# Fitting a minibinder to methylmalonyl-CoA epimerase

This site on methylmalonyl-CoA epimerase from Bacillota poses a problem of mixed chemistry. Hydrophobic side chains lie among lysines, acids and exposed backbone, so a binder has to cover greasy surface while leaving polar groups with partners or with access to water.

The target sequence is: MFKVLGVDHIGIAVNDLDEVGKFWTEQIGIPCTGKEVVAEQKVETSFNPTPNGSEIELLAATDPTSPIAKFIEKNGGRGGIQHIALRVDNIENAIADLMAKGVKMIDEKPRYGAGGARIAFLHPKATHGVLLEICEHEDR

The starting design, a 74-residue minibinder with four helices, is: GDEEDLAELERNPPIMDTIVSILIQQLKERGITEPTEENFKQMALEKGWYGERAAERFGRTAHRIYMERVRAAR

Modelled complex:
Amino acid sequence: MFKVLGVDHIGIAVNDLDEVGKFWTEQIGIPCTGKEVVAEQKVETSFNPTPNGSEIELLAATDPTSPIAKFIEKNGGRGGIQHIALRVDNIENAIADLMAKGVKMIDEKPRYGAGGARIAFLHPKATHGVLLEICEHEDR
Amino acid sequence: GDEEDLAELERNPPIMDTIVSILIQQLKERGITEPTEENFKQMALEKGWYGERAAERFGRTAHRIYMERVRAAR
């Protein structure tokens, strides 16, 4: 058994990390607290935490082979919500419980994502077309 | 069924590309750095996503996406 602790973040594909980041920081009021290149995923991520702890996570492609570049291409050249992440109390228990319930997983064991979180994605058939991540944070 | 489920996924390239990216990393962790159609097929079977025929088609599609990335990366 596992508990969902909340929405951890919403991942938003963007064409230009600085331009879109400026909107979130200056007009919405959610400042960027850091950026990270995740080379193996070919993504640069900006972290924009809200006051209640959930994050807006902006995702820019580092090259044309990035899944983010493919997302934007399919979306008519526009950005958009790419995935939603739920924070869980124990990711191993969450994966095991979901699989026991017949939920198809992309990741059967955790892997590391941006910010050092341990993550796993559910197969979109189980989520009715949403790219859904579960994650666990040990140091936050 | 499986064939319709796979066709729906194939009509969603951003999600399909994300899945392939994850599988490439998982195969790399197993020491497979140049995955084949068969490698992708076996991943889908192992994960219980599809039966044999749909998994084979998935393997071809996933491998094609992988090869497009290899060519683009140069």

All structures and binding outcomes here are computed, and none comes from an assay. A script chooses the changes, making each mutant from the best design so far. Target residues are labelled as such, and all others belong to the binder.

## The second helix and the periphery

The first mutant is E8I+S21V+Y50F. Glu8 has no lasting contact, Ser21 in the second helix grazes target Pro67, and loop residue Tyr50 grazes target His123. Predicted affinity decreases sharply. No reliable bound structure emerges, so the contacts cannot say which change is responsible.

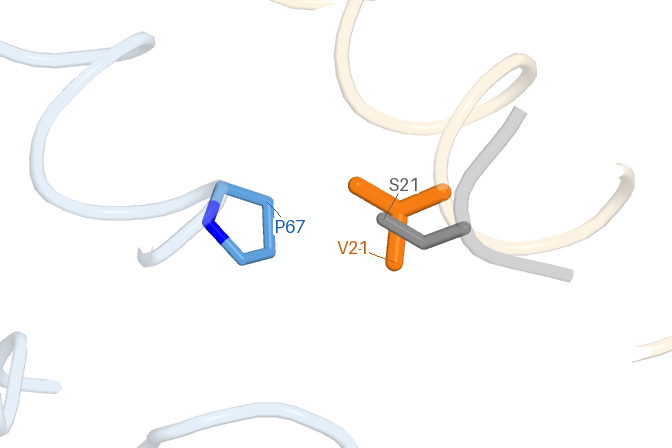
S21V beside target Pro67, with the old side chain in gray, the new one in orange and the target in blue. Each close-up shows one of several predicted models, with close polar atoms joined by dashes; the discussion ignores those that don't recur across predictions.

Q25E changes a second-helix glutamine that just reaches target Glu40. Predicted binding is essentially unchanged. The new acid stays at the fringe, where water may soften any repulsion. Ser21 settles against target Pro67 while Ile22 loses target Arg111. The change is not kept.

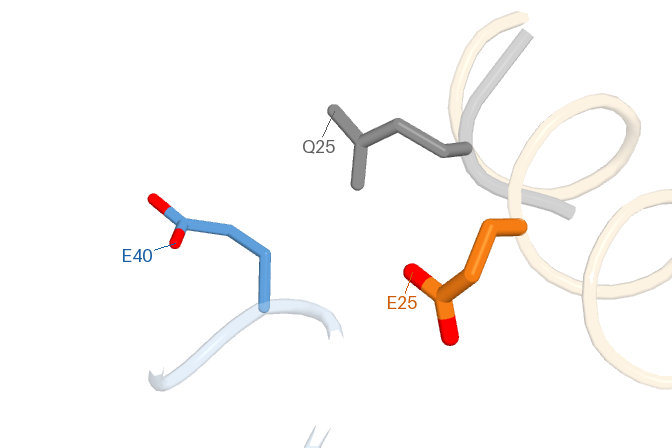
Q25E near target Glu40.

In G1S+T33Y+R69Q, only Arg69 in the fourth helix starts with a contact, against target Thr65. The mutant ranks about the same and is set aside. Gln69 only brushes that threonine, suggesting that the arginine's packing contributes little.

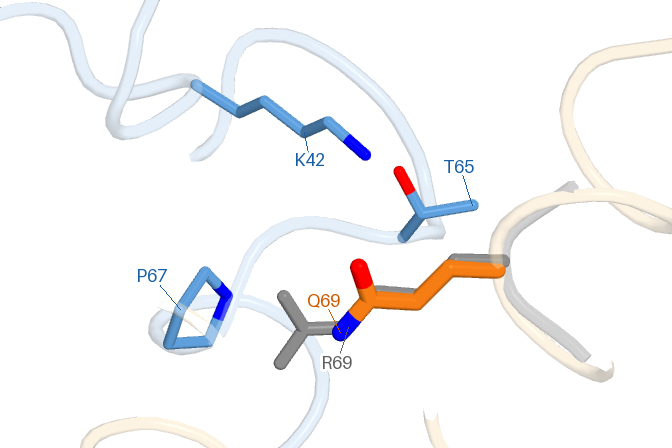
R69Q with target Lys42, Thr65 and Pro67.

## The loops facing target Pro124 and Met105

I15V shortens a loop residue resting on target Pro124. Predicted affinity holds level, and Ile15 stays. Valine still reaches the proline, so the missing carbon seems dispensable.

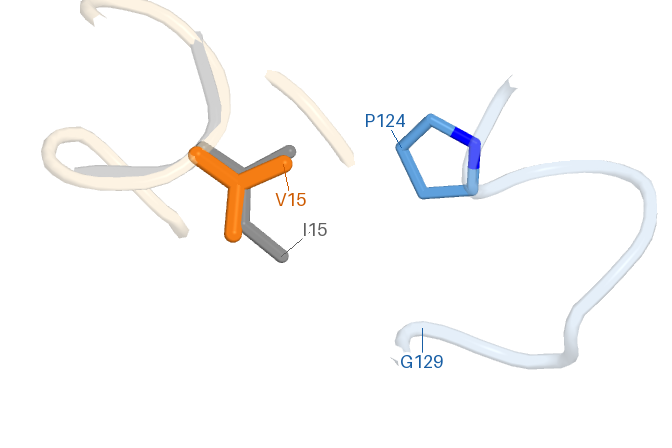
I15V with target Pro124 and Gly129.

I15N+W49Y+R69V alters the contacts with target Pro124 and Thr65, and also replaces Trp49, a loop residue that lies against target Ile106 and His123 and hydrogen-bonds to the backbone of target Met105. This is expected to be a much weaker binder. Its placement is uncertain, but a polar residue on the proline and the loss of the indole are both plausible causes.

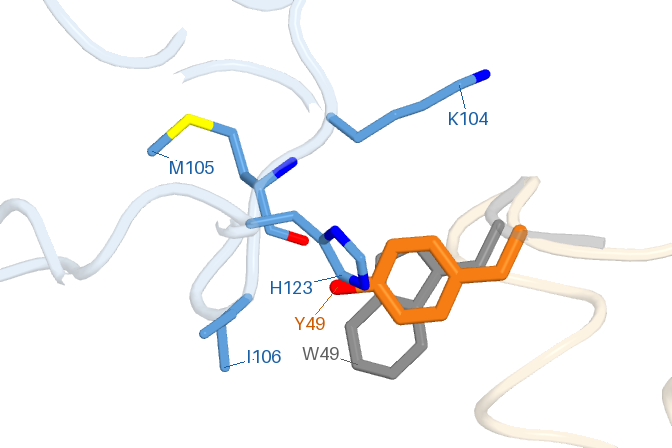
W49Y laid onto the earlier design's pose, with target Lys104, Met105, Ile106 and His123.

Next comes I22W+G48W+R69Y. Ile22 in the second helix sits against target Ile106, Arg111 and Phe121, the backbone of loop residue Gly48 hydrogen-bonds to target Lys104, and Arg69 meets target Thr65. The mutant ranks far lower, with no dependable pose. Either tryptophan could crowd a close approach to the target.

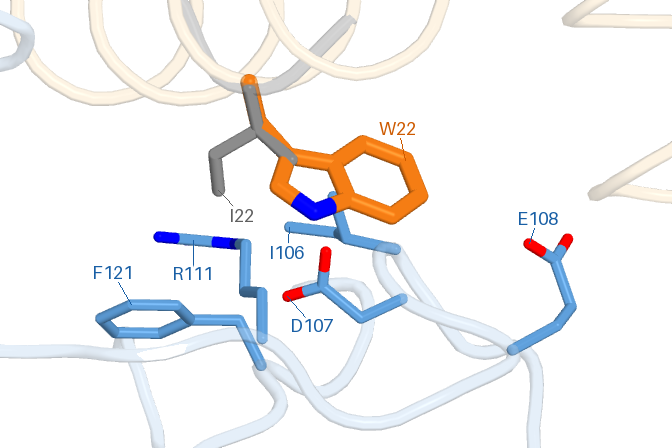
I22W laid onto the earlier design's pose, near target Ile106, Arg111 and Phe121.

I15Y+Q26S+W49L changes Ile15 on target Pro124, Trp49 at target Met105, and second-helix Gln26, which hydrogen-bonds to target Asp107 and the backbone of target Ile106. Predicted binding is greatly reduced, and the complex is poorly defined. Serine may be too short for the glutamine's bonds, and leucine has no side-chain donor, though neither is tested alone.

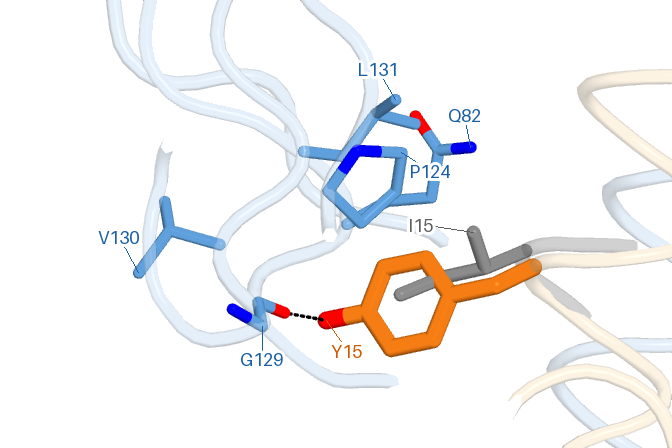
I15Y among target Gln82, Pro124, Gly129 and Leu131.

N12F changes a loop asparagine with no persistent target contact. It is predicted to bind worse. The mutant cannot be placed with confidence, leaving the loss unexplained.

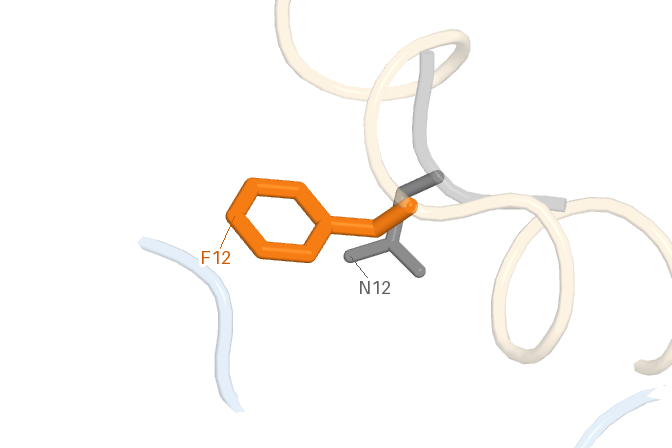
N12F, with no target residue near enough to draw.

## The lysines around the rim

In D2G+P13E+I24A, loop residue Pro13 leans on target Lys74, while the other two lack steady partners. The ranking hardly moves, and the changes are dropped. Glu13 forms a salt bridge with that lysine, and Ile15 reaches target Leu131. An exposed ion pair may barely repay the cost of shedding water.

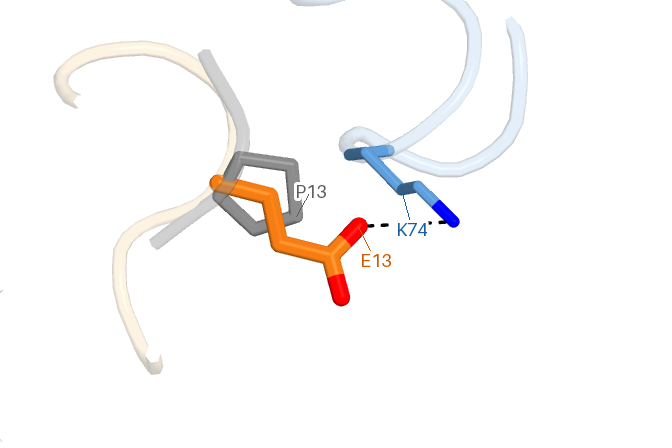
P13E beside target Lys74.

S21V now appears alone, at the serine skimming target Pro67. Predicted binding is about unchanged, so the starting design remains the best so far. Valine lies against the proline, and Asp2 and the Trp49 backbone engage target Lys125, to no evident benefit. The first mutant's loss therefore probably involves E8I or Y50F.

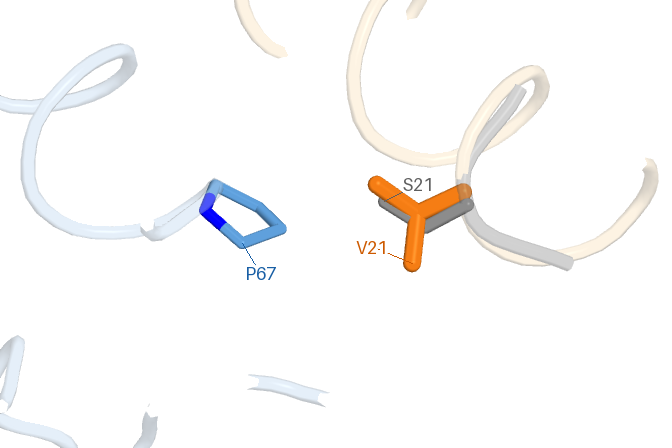
S21V next to target Pro67.

G48Y replaces the glycine whose backbone bonds to target Lys104. Predicted affinity decreases steeply, and no trustworthy pose remains. The loop probably lacks room for a ring, or needs a backbone shape that glycine adopts most easily.

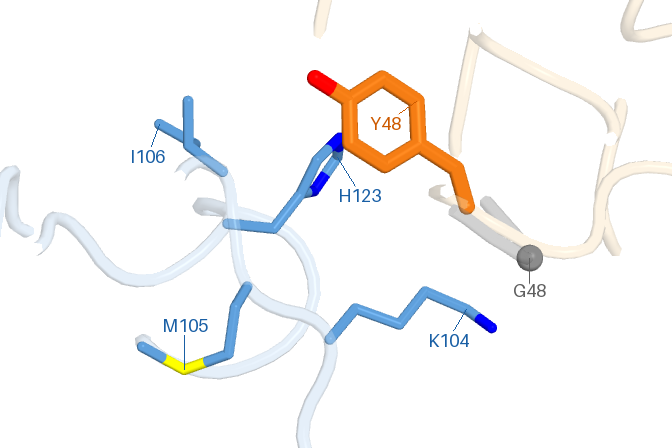
G48Y with target Lys104, Met105, Ile106 and His123.

D5N+L9F+D17L changes Asp5, salt-bridged from the first helix to target Lys125; Leu9, lightly touching target His123 and Pro124; and second-helix Asp17, against target Lys70. The mutant ranks much lower. With no credible complex, a lost salt bridge cannot be told apart from crowding by the new ring or an effect of Leu17.

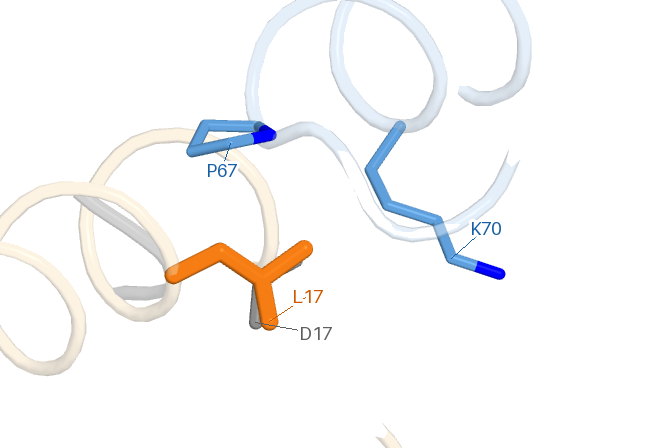
D17L with target Pro67 and Lys70.

## The surface from target Phe71 to Phe121

N12F+I15F+A73R takes in Asn12, which has no steady partner, Ile15 on target Pro124, and fourth-helix Ala73, just within reach of target Thr65. Predicted affinity increases greatly, and this becomes the best design so far, with all three changes carried forward.

Phe15 spans target Phe71, Pro124 and Leu131, and Phe12 covers target Gly129. The Trp49 backbone gains a hydrogen bond to target Lys125, although Asp5 no longer packs there. Arg73 lands near the like charge of target Lys42. Broader hydrophobic burial by Phe15 is an attractive explanation, especially as N12F alone ranks lower, but no mutant isolates it.

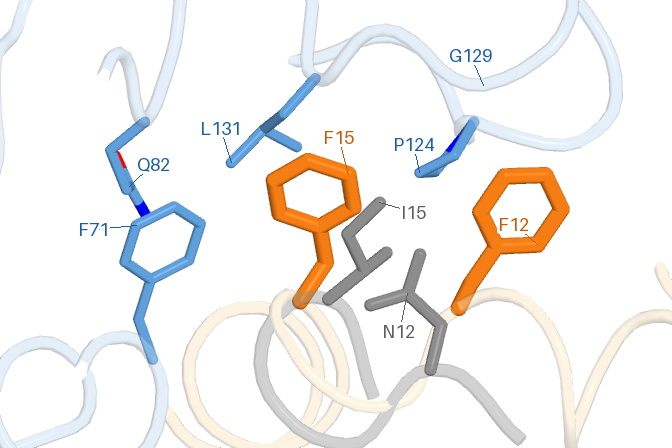
I15F and N12F with target Phe71, Pro124, Gly129 and Leu131.

F12D+I22K+E68R changes Phe12 on target Gly129, Ile22 on target Ile106, Arg111 and Phe121, and fourth-helix Glu68, which brushes target Thr65 and Lys70. It is predicted to bind far worse. Asp12 and Arg68 hold no contacts, and Lys22 loses target Arg111, which pairs with Glu29 instead. A positive charge on hydrophobic surface beside an arginine is probably part of the cost.

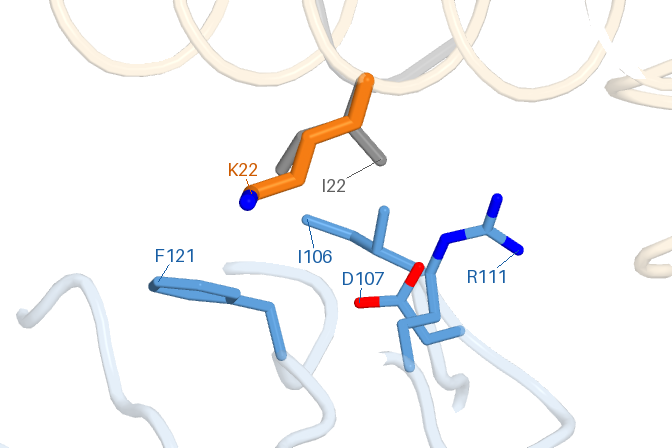
I22K with target Ile106, Asp107, Arg111 and Phe121.

I22Y+G48S+R73Q revisits Ile22 on that same patch, along with Gly48, now only grazing target Lys104, and Arg73 near target Lys42. Predicted binding is reduced. Yet Tyr22 keeps the old partners and adds target Gln41, and the Ser48 backbone bonds to target Lys104. Asp17 slips off target Pro67, but the contacts offer no clear explanation.

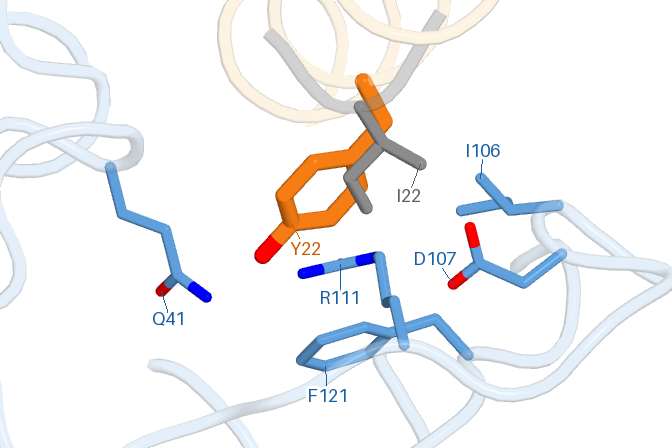
I22Y with target Gln41, Ile106, Arg111 and Phe121.

## The contacts with target Pro67 and His123

D17Y replaces the aspartate lying against target Pro67 and Lys70. Predicted binding is improved, and Tyr17 joins the best design so far. It keeps both partners, while Ile19 gains target His123, Arg69 meets target Thr65, and Lys47 loses its salt bridge to target Glu108. A ring probably covers the proline and the lysine's hydrocarbon stem better than a small acid can.

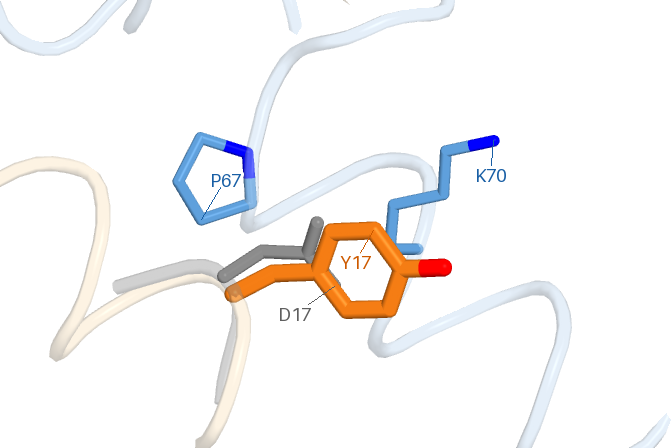
D17Y with target Pro67 and Lys70.

I19F changes a second-helix residue set against target Ile106, His123 and Pro124. The result is expected to be a far weaker binder. Phe19 touches the same residues, and the Lys47 salt bridge even returns, so the contacts do not account for the loss. The ring may strain a space that isoleucine already fills.

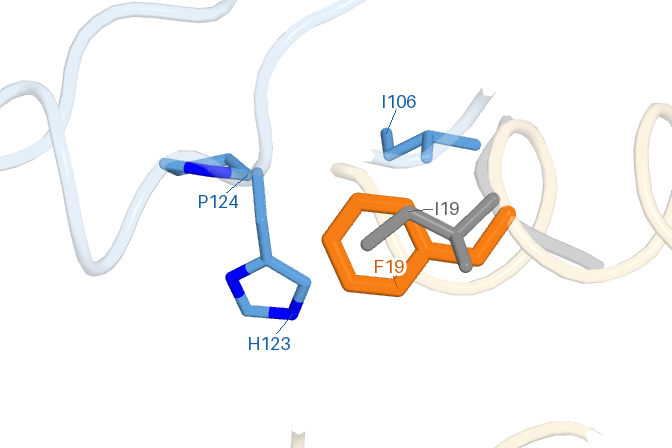
I19F with target Ile106, His123 and Pro124.

I22L+W49F+H63Y changes Ile22 on the patch around target Phe121, Trp49 with its bond to target Met105, and fourth-helix His63, which has no regular contact. It ranks far lower. Leu22 loses target Arg111, and Thr18 loses a hydrogen bond to target Gln82. Phe49 packs against target Lys104, Met105, Ile106 and His123 but lacks the indole NH for the bond to target Met105. That missing bond and leucine's different branching may both matter.

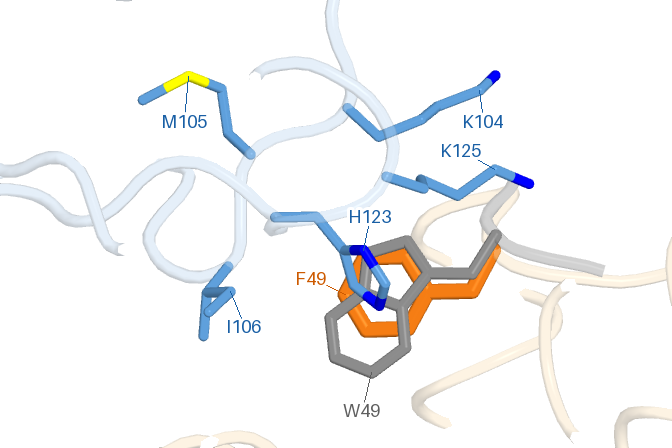
W49F with target Lys104, Met105, Ile106, His123 and Lys125.

## The whole interface

The best design overall carries N12F+I15F+D17Y+A73R and is predicted to bind far better than the start, with a confidently modelled interface.

Its sequence is: GDEEDLAELERFPPFMYTIVSILIQQLKERGITEPTEENFKQMALEKGWYGERAAERFGRTAHRIYMERVRARR

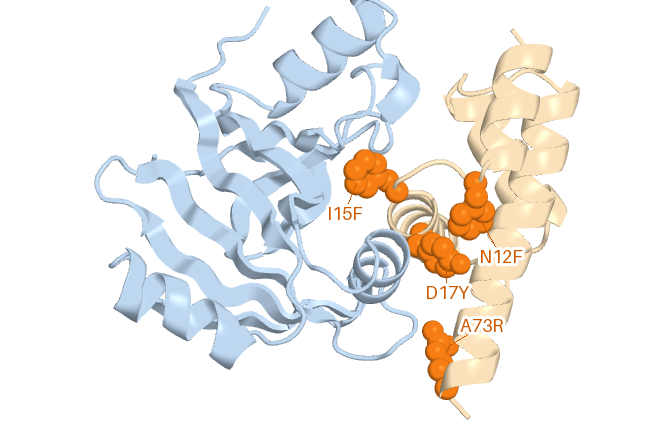
The final complex, with the target in pale blue, the binder in pale orange and the side chains that differ from the start as orange spheres.

The predictions favor aromatic rings around the start of the binder's second helix: Phe15 across target Phe71, Pro124 and Leu131, and Tyr17 over target Pro67 and Lys70. Only the tyrosine's benefit is shown in isolation. Phe12, which ends up against target Lys74, is supported only in combination. Further along the helix, they favor compact, branched isoleucines at positions 19 and 22, both against target Ile106.

The favored polar contacts largely involve target backbone. Gln26 and Lys47 hydrogen-bond to that of target Ile106, and Trp49 to that of target Met105, with a glycine at position 48 next to it. Changes at peripheral positions, and an added salt bridge at the rim, bring no clear predicted gain.

The clearest things to avoid are large rings at positions 19 and 48. Every mutant that replaces Ile22 or Trp49 also ranks lower, though always alongside other changes, so the predictions favor keeping both the isoleucine's shape and the tryptophan's hydrogen-bonding ring.